# Mutating a nanobody against a nuclear transport factor 2 family protein

The target is a nuclear transport factor 2 family protein from a Gemmatimonadota bacterium.

Target sequence: MSGPLSKGQVMPNITVKPDCKNAPKKALLRDFISAFTHADIEGVLSPMSDDIVWNLVGDSVIEGKDNVRALLEAMKGAGTSDLVIESIITHGREASVNGVIRSNSGQAHAFCDVVQFTSAASMKIKTMTSYSIALDDE

Starting nanobody, numbered sequentially along the chain: QVQLVESGGALVQPGGSLRLSCAASGFPISLLNSRWYRQAPGKEREWVAGMRNVDGSASYEDSVKGRFTISRDDARNTVYLQMNSLKPEDTAVYYCNVGRILSYWGQGTQVTVSS

Co-folded model of the target and the binder:
Amino acid sequence: MSGPLSKGQVMPNITVKPDCKNAPKKALLRDFISAFTHADIEGVLSPMSDDIVWNLVGDSVIEGKDNVRALLEAMKGAGTSDLVIESIITHGREASVNGVIRSNSGQAHAFCDVVQFTSAASMKIKTMTSYSIALDDE
Amino acid sequence: QVQLVESGGALVQPGGSLRLSCAASGFPISLLNSRWYRQAPGKEREWVAGMRNVDGSASYEDSVKGRFTISRDDARNTVYLQMNSLKPEDTAVYYCNVGRILSYWGQGTQVTVSS
């Protein structure tokens, strides 16, 4: 037993529709998004550059790994029941991941994360722009 | 556990001033955008002022521009709303809000402007 999971969090049901075989950046992004859903803080931080800029569109801009860590620590109380990754698109230093996250409360959000790596050859994320839209939850 | 606690609401005469405080615990207040909202009886909650976390830049609803000032003290982990030249129309419960995706709210503080 090695990695810390979010305290009290049950592992979410994760569905990954895109094929990530032989696509290292797609596999990295699959694992990166999955790490958010079970509060694997080191799994989220490890692919980030030290000077990461995370733009939560309509919300806030988080600069640097220390601030991302602080946000992730604050998020520990939020639980995810389901994650569906619909698609992952990569081209050069740019990528996007979209899907749906459902919280343990039943509230669902559609998300899209647009990622820029530090270079086309790099597996380090320089920027991430996140869109999140609450879905009708009846 | 993240908490926001507003304080400083009071009864004041028109033309008076108040400073509201929003003390945060459980995370650095500078991490997320901060906002003040207010809700008068029988009305929808309305945005009053906001501050961007990255550069501290402030914005205001037109009816409070020039009278209200949002500020942040990172050492005290607190956001403030300085309210000058208060009018009866400013009477409301004032709420502190930070973030949007992980949105945190205080319980509010009552401001009453009356002669």
């Amino acid at each position: 037993m090695s990695g810390p999971l979010s305290k009290g969090q049950v592992m979410p049901n994760i569905t990954v529709k895109p094929d990530c075989k032989n696509a290292p950046k797609k596999a990295l992004l699959r694992d990166f998004i999955s790490a958010f859903t079970h509060a694997d803080i080191e799994g989220v931080l490890s692919p980030m550059s030290d000077d990461i800029v995370w733009n939560l569109v309509g919300d806030s801009v988080i600069e640097g790994k220390d601030n991302v860590r602080a946000l992730l620590e604050a998020m520990k109380g939020a639980g995810t029941s389901d994650l569906v990754i619909e698609s992952i698109i990569t081209h050069g230093r740019e990528a996007s991941v979209n899907g749906v996250i459902r919280s343990n409360s039943g509230q669902a959000h559609a998300f899209c994360d647009v990622v820029q790596f530090t270079s086309a050859a790099s597996m380090k994320i320089k920027t991430m722009t996140s869109y999140s839209i609450a879905l009708d939850d009846e | 556990q993240v908490q926001l606690v507003e304080s400083g609401g009071a009864l004041v005469q028109p033309g008076g001033s108040l400073r509201l405080s929003c003390a945060a615990s459980g995370f650095p207040i500078s991490l997320l955008n901060s906002r003040w909202y207010r809700q008068a009886p029988g009305k929808e909650r309305e945005w009053v002022a906001g501050m961007r976390n990255v550069d501290g830049s402030a914005s205001y609803e037109d009816s409070v521009k020039g009278r209200f000032t949002i500020s942040r003290d990172d050492a005290r982990n607190t956001v403030y709303l300085q309210m000058n030249s208060l009018k009866p129309e400013d009477t409301a419960v004032y709420y502190c809000n930070v973030g949007r995706i992980l949105s945190y709210w205080g319980q509010g503080t009552q401001v009453t402007v009356s002669s």

All structures and binding effects described here are computed predictions, not measurements.

1. The nanobody's Leu32, in CDR1, rests on target Ser60, and its Leu102, in CDR3, on target Met75. Leucine 32 to tyrosine with leucine 102 to tyrosine: good idea or bad idea for binding? Bad idea; predicted binding drops sharply, and the starting design remains the parent sequence. No reliable bound arrangement emerges. One or both rings may be too bulky, but the pair cannot show which.

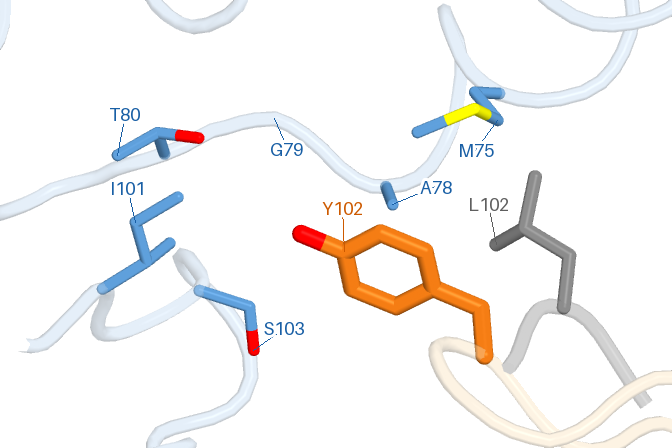
Leucine 102 to tyrosine near target Met75, Ala78, Gly79 and Thr80, with the old side chain gray, the new one orange and target residues blue. Each close-up shows one of several predicted models, with close polar atoms joined by dashes; the text counts only contacts that most of the models share.

2. Val54, in CDR2, lies against target Val61, while Tyr104, in CDR3, grazes target Ala74. Should I prioritize valine 54 to phenylalanine with tyrosine 104 to phenylalanine? No particular reason; predicted binding is about the same, and neither is kept. Phe54 also reaches target Glu63, and Phe104 still only grazes Ala74. The extra bulk at 54 seems to fit without adding much.

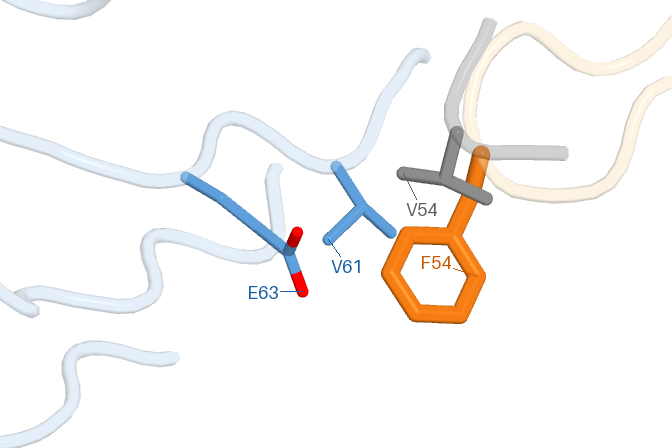
Valine 54 to phenylalanine beside target Val61 and Glu63.

3. Ser30, in CDR1, has no lasting contact with the target. What's the binding outcome of serine 30 to histidine? No meaningful shift is predicted, so the parent sequence stands. His30 just brushes target Asn67, probably too lightly to matter.

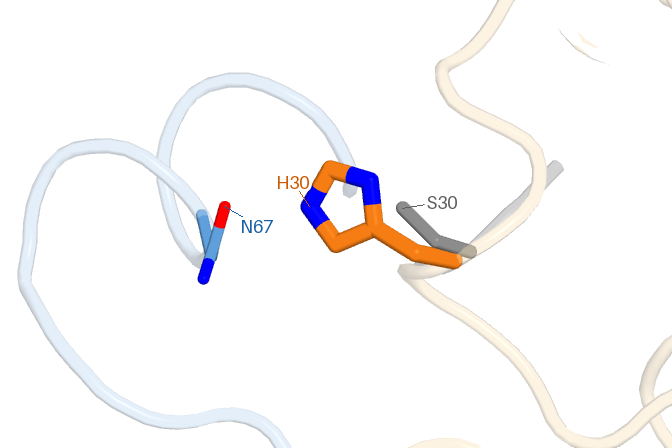
Serine 30 to histidine near target Asn67.

4. Leu31, in CDR1, touches the target's strand residue Ile62 and helix residues Asn67, Ala70 and Leu71. What is the expected effect of leucine 31 to valine? It is expected to enhance binding, and the variant becomes the parent sequence. Val31 keeps only Ile62 and Asn67, but neighboring Leu32 now reaches target Leu71. The nanobody's Asn33 stops packing on target Asp59, and its Ile101 leaves target Ser132. A shorter side chain may let CDR1 settle better between strand and helix.

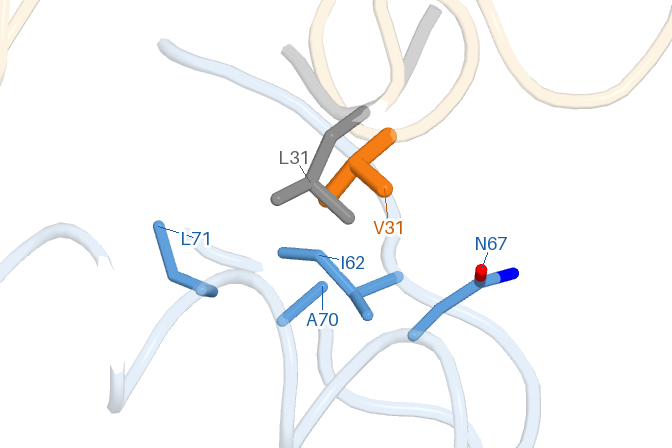
Leucine 31 to valine among target Ile62, Asn67, Ala70 and Leu71.

5. Ser30 makes no stable contact, while Arg100, in CDR3, leans on target Asp59 and hydrogen-bonds to it through its own backbone. Is serine 30 to histidine with arginine 100 to lysine a good idea? Yes, predicted affinity rises, and both enter the parent sequence. His30 brushes target Asn67, Lys100 keeps arginine's contacts, and the nanobody's Ile101 gains packing on target Leu56. Histidine alone did little in round 3, which hints that the slimmer lysine helps, although that test used a different parent sequence.

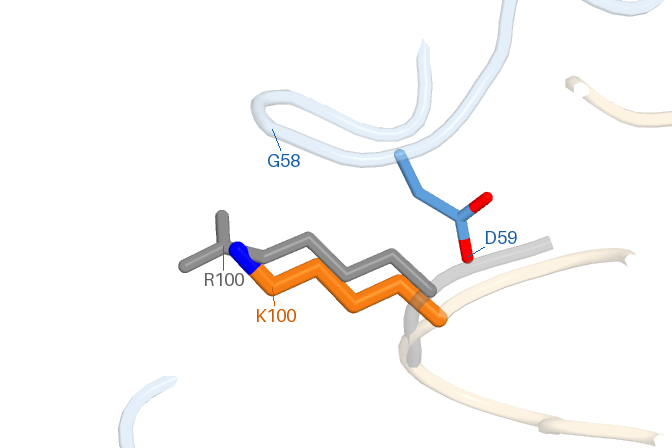
Arginine 100 to lysine beside target Gly58 and Asp59.

6. His30 skims target Asn67, and Val31 sits against target Ile62 and Asn67. Should I prioritize histidine 30 to phenylalanine with valine 31 to isoleucine? No; predicted binding falls, and both are dropped. The new residues touch the same partners, but the nanobody's Phe27 loses target Ala70 and Leu71. Added bulk may shift the start of CDR1 off the helix.

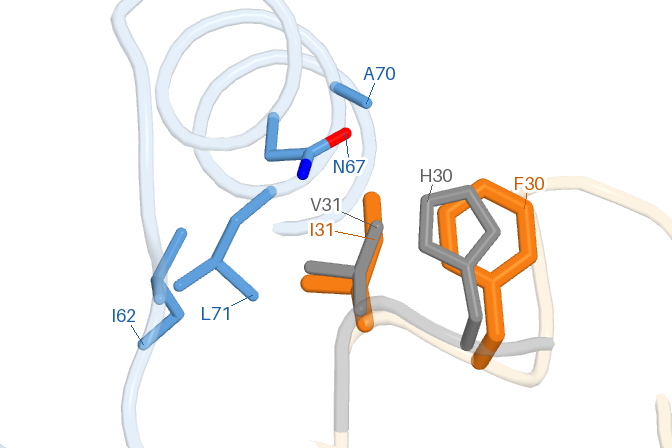
Histidine 30 to phenylalanine and valine 31 to isoleucine near target Ile62, Asn67, Ala70 and Leu71.

7. Phe27, in CDR1, covers target Ala70, Leu71 and Ala74, and Lys100 has packing and a backbone hydrogen bond with target Asp59. What's the binding outcome of phenylalanine 27 to leucine with lysine 100 to threonine? A predicted reduction, so the parent sequence stays. Both replacements keep the same partners, leaving the loss unexplained by contacts. A smaller hydrophobic surface or the missing positive charge near Asp59 could be responsible.

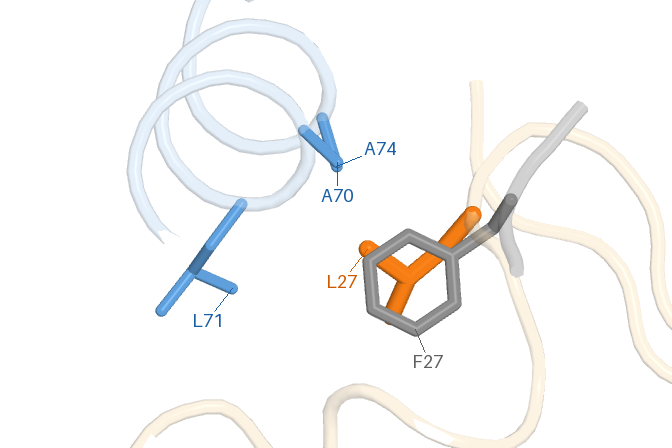
Phenylalanine 27 to leucine against target Ala70, Leu71 and Ala74.

8. Pro28, in CDR1, rests on target Ala70, and Leu102 on target Met75. What effect should I expect from proline 28 to alanine with leucine 102 to asparagine? Binding is expected to diminish greatly, and neither is kept. Ala28 loses steady contact, while Asn102 still meets Met75. Removing proline may loosen CDR1, and a polar amide may sit poorly against methionine, but their effects are not separated.

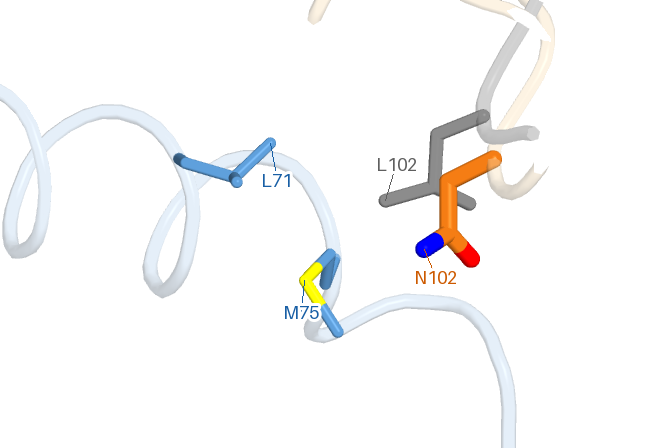
Leucine 102 to asparagine near target Leu71 and Met75.

9. Phe27 spans target Ala70, Leu71 and Ala74, while Gly99, in CDR3, hardly reaches target Asp59. Phenylalanine 27 to isoleucine with glycine 99 to arginine: good idea or bad? Neither, really. Predicted binding holds steady, and the parent sequence is retained. Ile27 gives up Ala70. Arg99 packs on target Leu56 and Asp59, and both it and the nanobody's Arg35 form salt bridges with Asp59. Meanwhile, Lys100 stops packing on Asp59, Ile101 leaves Leu56, and Tyr104 loses a hydrogen bond to target Ala74. Gains and losses may cancel.

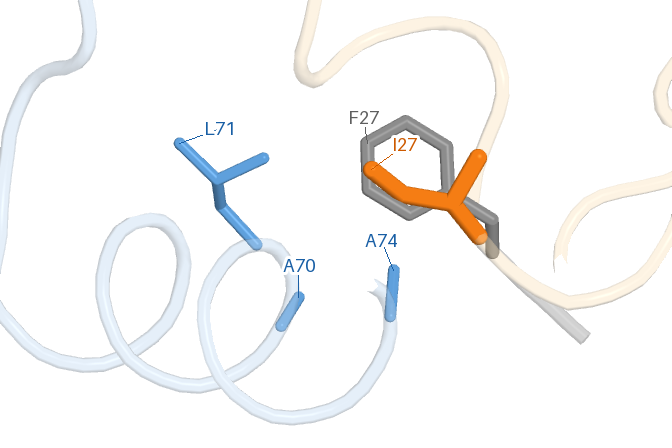
Phenylalanine 27 to isoleucine beside target Ala70, Leu71 and Ala74.

10. In CDR3, Ile101 packs against target Leu56 and Asp59, with a backbone hydrogen bond to Asp59, and Tyr104 hydrogen-bonds to the backbone of target Ala74. Should I prioritize isoleucine 101 to asparagine with tyrosine 104 to phenylalanine? No particular reason; modelled binding is essentially unchanged, and neither carries forward. Asn101 keeps only the backbone bond, while Phe104 trades its hydrogen bond for packing on Ala74. Either the lost contacts matter little or the new packing compensates.

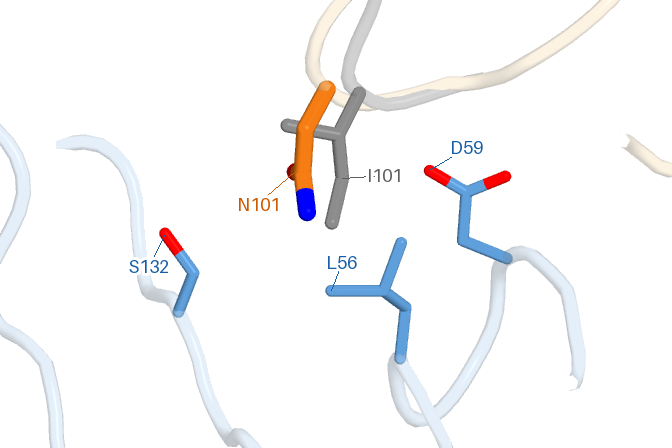
Isoleucine 101 to asparagine near target Leu56, Asp59 and Ser132.

11. Arg35, at the end of CDR1, lightly touches target Gly58 and Asp59, and Tyr104 bonds to the backbone of target Ala74. What's the binding outcome of arginine 35 to lysine with tyrosine 104 to tryptophan? A predicted improvement, and both join the parent sequence. Lys35 has no persistent contact, while Trp104 packs on Ala74. The broad indole ring plausibly covers this nonpolar patch better, though the lysine may also contribute.

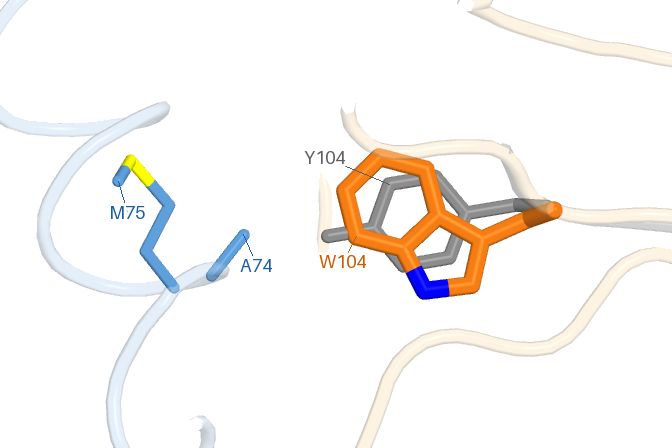
Tyrosine 104 to tryptophan beside target Ala74 and Met75.

12. In CDR2, Asn53 hydrogen-bonds to the backbone of target Val61, and Val54 lies on target Val61 and Glu63. What is the expected effect of asparagine 53 to glutamate with valine 54 to asparagine? Weaker binding is expected, so both are set aside. Both new residues bond to the Val61 backbone. Glu53 also packs on Val61 and target Ser60, which the nanobody's Asn33 stops packing against, and Asn54 packs only on Glu63. Negative charge near this acidic strand, or lost nonpolar contact at 54, may outweigh the bonds.

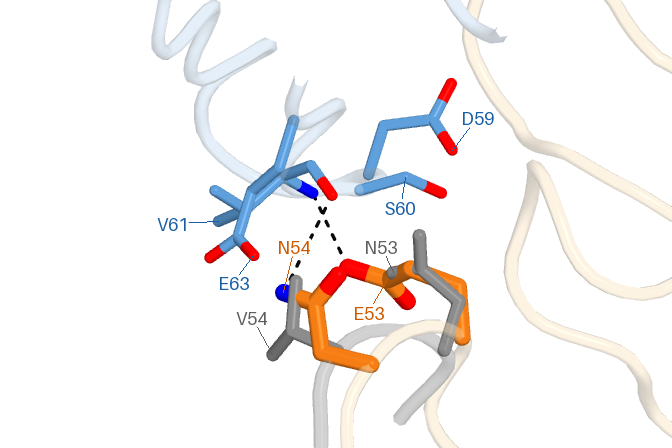
Asparagine 53 to glutamate and valine 54 to asparagine along target Asp59, Ser60, Val61 and Glu63.

13. Val31 contacts target Ile62 and Asn67, and Trp104 rests on target Ala74. Is valine 31 to isoleucine with tryptophan 104 to tyrosine a good idea? No, predicted binding drops, and the parent sequence stands. Ile31 exchanges Ile62 for target Ala70 and Leu71, Tyr104 regains its hydrogen bond, and the nanobody's Phe27 loses Ala70, Leu71 and Ala74. As in round 6, isoleucine may displace Phe27, though losing tryptophan could also cost something.

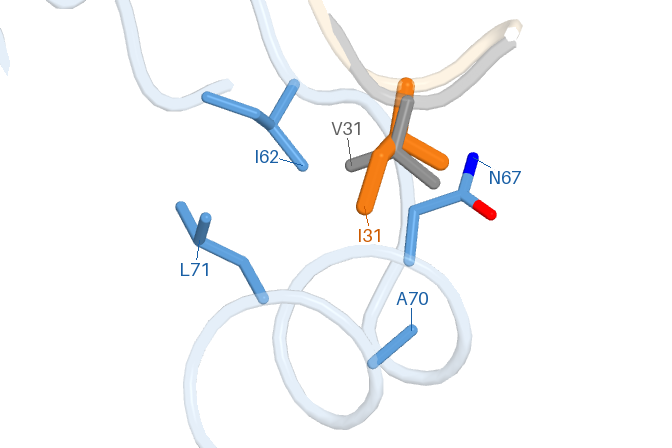
Valine 31 to isoleucine among target Ile62, Asn67, Ala70 and Leu71.

14. Leu32 nestles against target Ser60, Ile62 and Leu71, while Asn53 bonds to the backbone of target Val61. Should I prioritize leucine 32 to arginine with asparagine 53 to tyrosine? No; predicted binding falls steeply, and both are discarded. The variant has no dependable docked position, so its contacts are unknown. A charge in leucine's largely hydrophobic niche is a plausible cause, as is crowding by Tyr53.

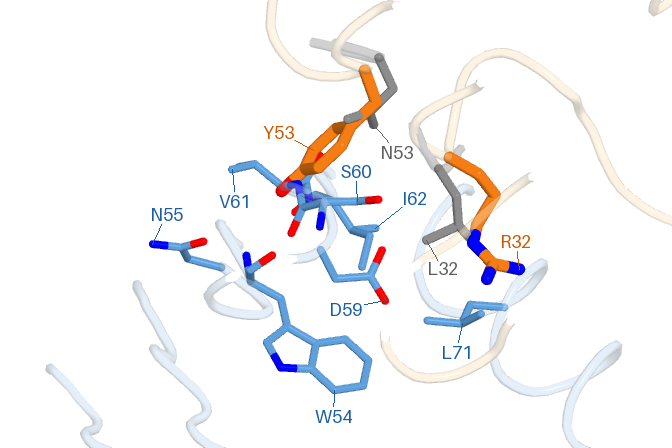
Leucine 32 to arginine and asparagine 53 to tyrosine, overlaid on the parent sequence's pose near target Ser60, Val61, Ile62 and Leu71.

15. Asn33, in CDR1, hydrogen-bonds to the backbone of target Asp59, packs on target Ser60, and bonds to Ser60 through its own backbone. What's the binding outcome of asparagine 33 to phenylalanine? A large predicted reduction, so asparagine stays. Phe33 retains only the backbone bond to Ser60, and the nanobody's Val54 loses target Glu63. This lone mutation suggests that the site needs a compact polar side chain, since the ring is bulky and cannot replace the amide's bond.

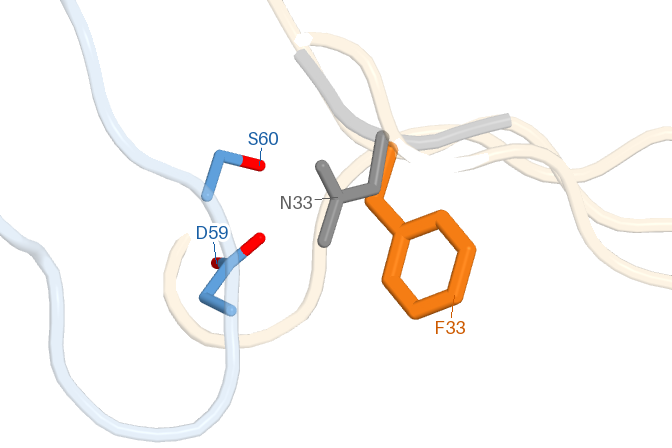
Asparagine 33 to phenylalanine beside target Asp59 and Ser60.

16. Asn53 bonds to the backbone of target Val61, and Leu102 lies against target Met75. What should I expect from asparagine 53 to glycine with leucine 102 to glycine? They are expected to enhance binding, and both enter the parent sequence. Gly53 makes no regular contact and Gly102 only skims Met75, but the nanobody's Trp104 now packs on that methionine. Removing leucine may make room for tryptophan, and either glycine could let its loop adopt a better shape.

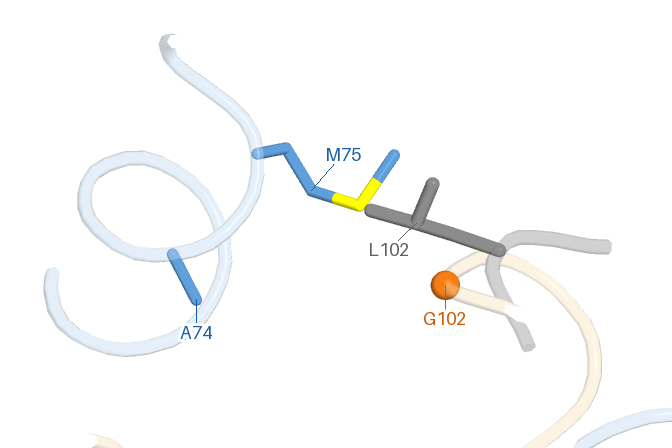
Leucine 102 to glycine near target Ala74 and Met75.

17. Val31 touches target Ile62 and Asn67, and Val54 touches target Val61 and Glu63. Valine 31 to leucine with valine 54 to isoleucine: good idea or bad? Bad idea; predicted binding drops sharply, and both valines stay. Ile54 keeps its partners, but Leu31 swaps Ile62 for target Ala70, which the nanobody's Phe27 and Pro28 both lose. Together with round 4, this points to crowding at 31 as the likelier cause.

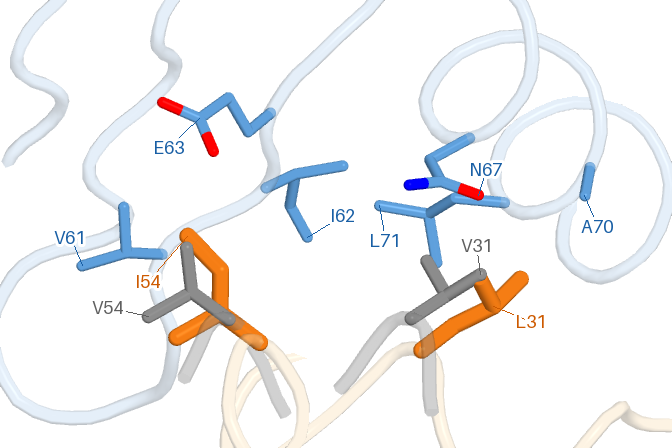
Valine 31 to leucine and valine 54 to isoleucine near target Val61, Ile62, Glu63, Asn67 and Ala70.

18. Asn33 hydrogen-bonds with target Asp59 and Ser60 and packs on Ser60, while Val54 rests on target Val61 and Glu63. Should I prioritize asparagine 33 to serine with valine 54 to asparagine? No; predicted binding falls, and neither is adopted. Ser33 preserves the hydrogen bonds but loses the packing. Asn54 keeps valine's partners and adds a bond to Glu63. Serine may be too small, or position 54 may prefer a nonpolar residue, as round 12 also hints.

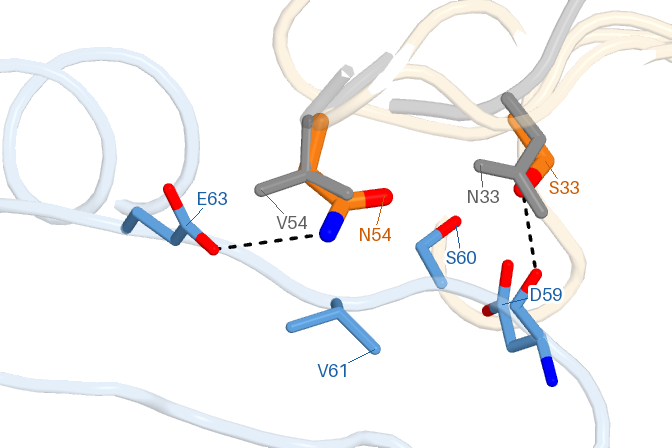
Asparagine 33 to serine and valine 54 to asparagine along target Asp59, Ser60, Val61 and Glu63.

The best design overall comes from round 16 and carries His30, Val31, Lys35, Gly53, Lys100, Gly102 and Trp104. It is predicted to bind far better than the starting nanobody, with a confidently modelled interface.

Final sequence: QVQLVESGGALVQPGGSLRLSCAASGFPIHVLNSKWYRQAPGKEREWVAGMRGVDGSASYEDSVKGRFTISRDDARNTVYLQMNSLKPEDTAVYYCNVGKIGSWWGQGTQVTVSS

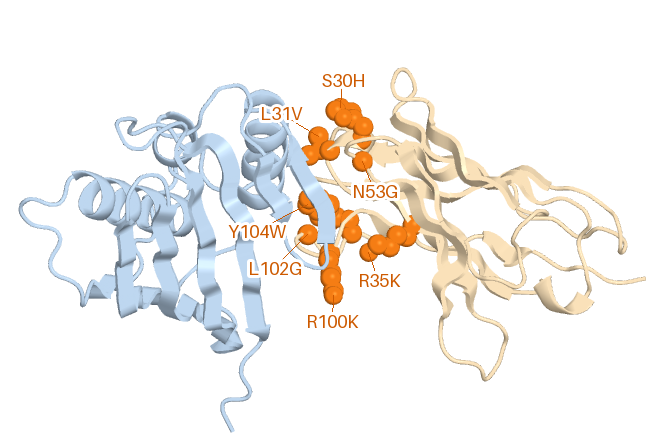
The final complex, with the target pale blue, the nanobody pale orange and side chains that differ from the start as orange spheres.

The predictions favor a binder that combines hydrophobic cover of the target's helix with hydrogen bonds along its neighboring strand. On the helix, the nanobody's Phe27 and Pro28 cover target Ala70, Phe27 extends to Leu71 and Ala74, and a broad aromatic, Trp104, covers Ala74 and Met75. Between helix and strand, the favored residues are a small valine at 31, against target Ile62 and Asn67, and leucine at 32, against Ser60, Ile62 and Leu71.

Along the strand, the predictions favor the compact, polar Asn33 at target Asp59 and Ser60, and a nonpolar Val54 on Val61 and Glu63. Lys100 and Ile101 bond to Asp59 through their backbones. Ile101 also packs on target Leu56, Leu71 and Met75, although its side chain seemed replaceable in one paired test. Glycines at 53 and 102 are favored as a pair.

The clearest things to avoid are an aromatic ring at 33 and side chains larger than valine at 31. Paired mutations also argue against bulky or charged replacements at 32 and 53, asparagine at 54, tyrosine or asparagine at 102, and losing Pro28. Extra salt bridges or hydrogen bonds bring no predicted gain in the variants where they come with lost packing.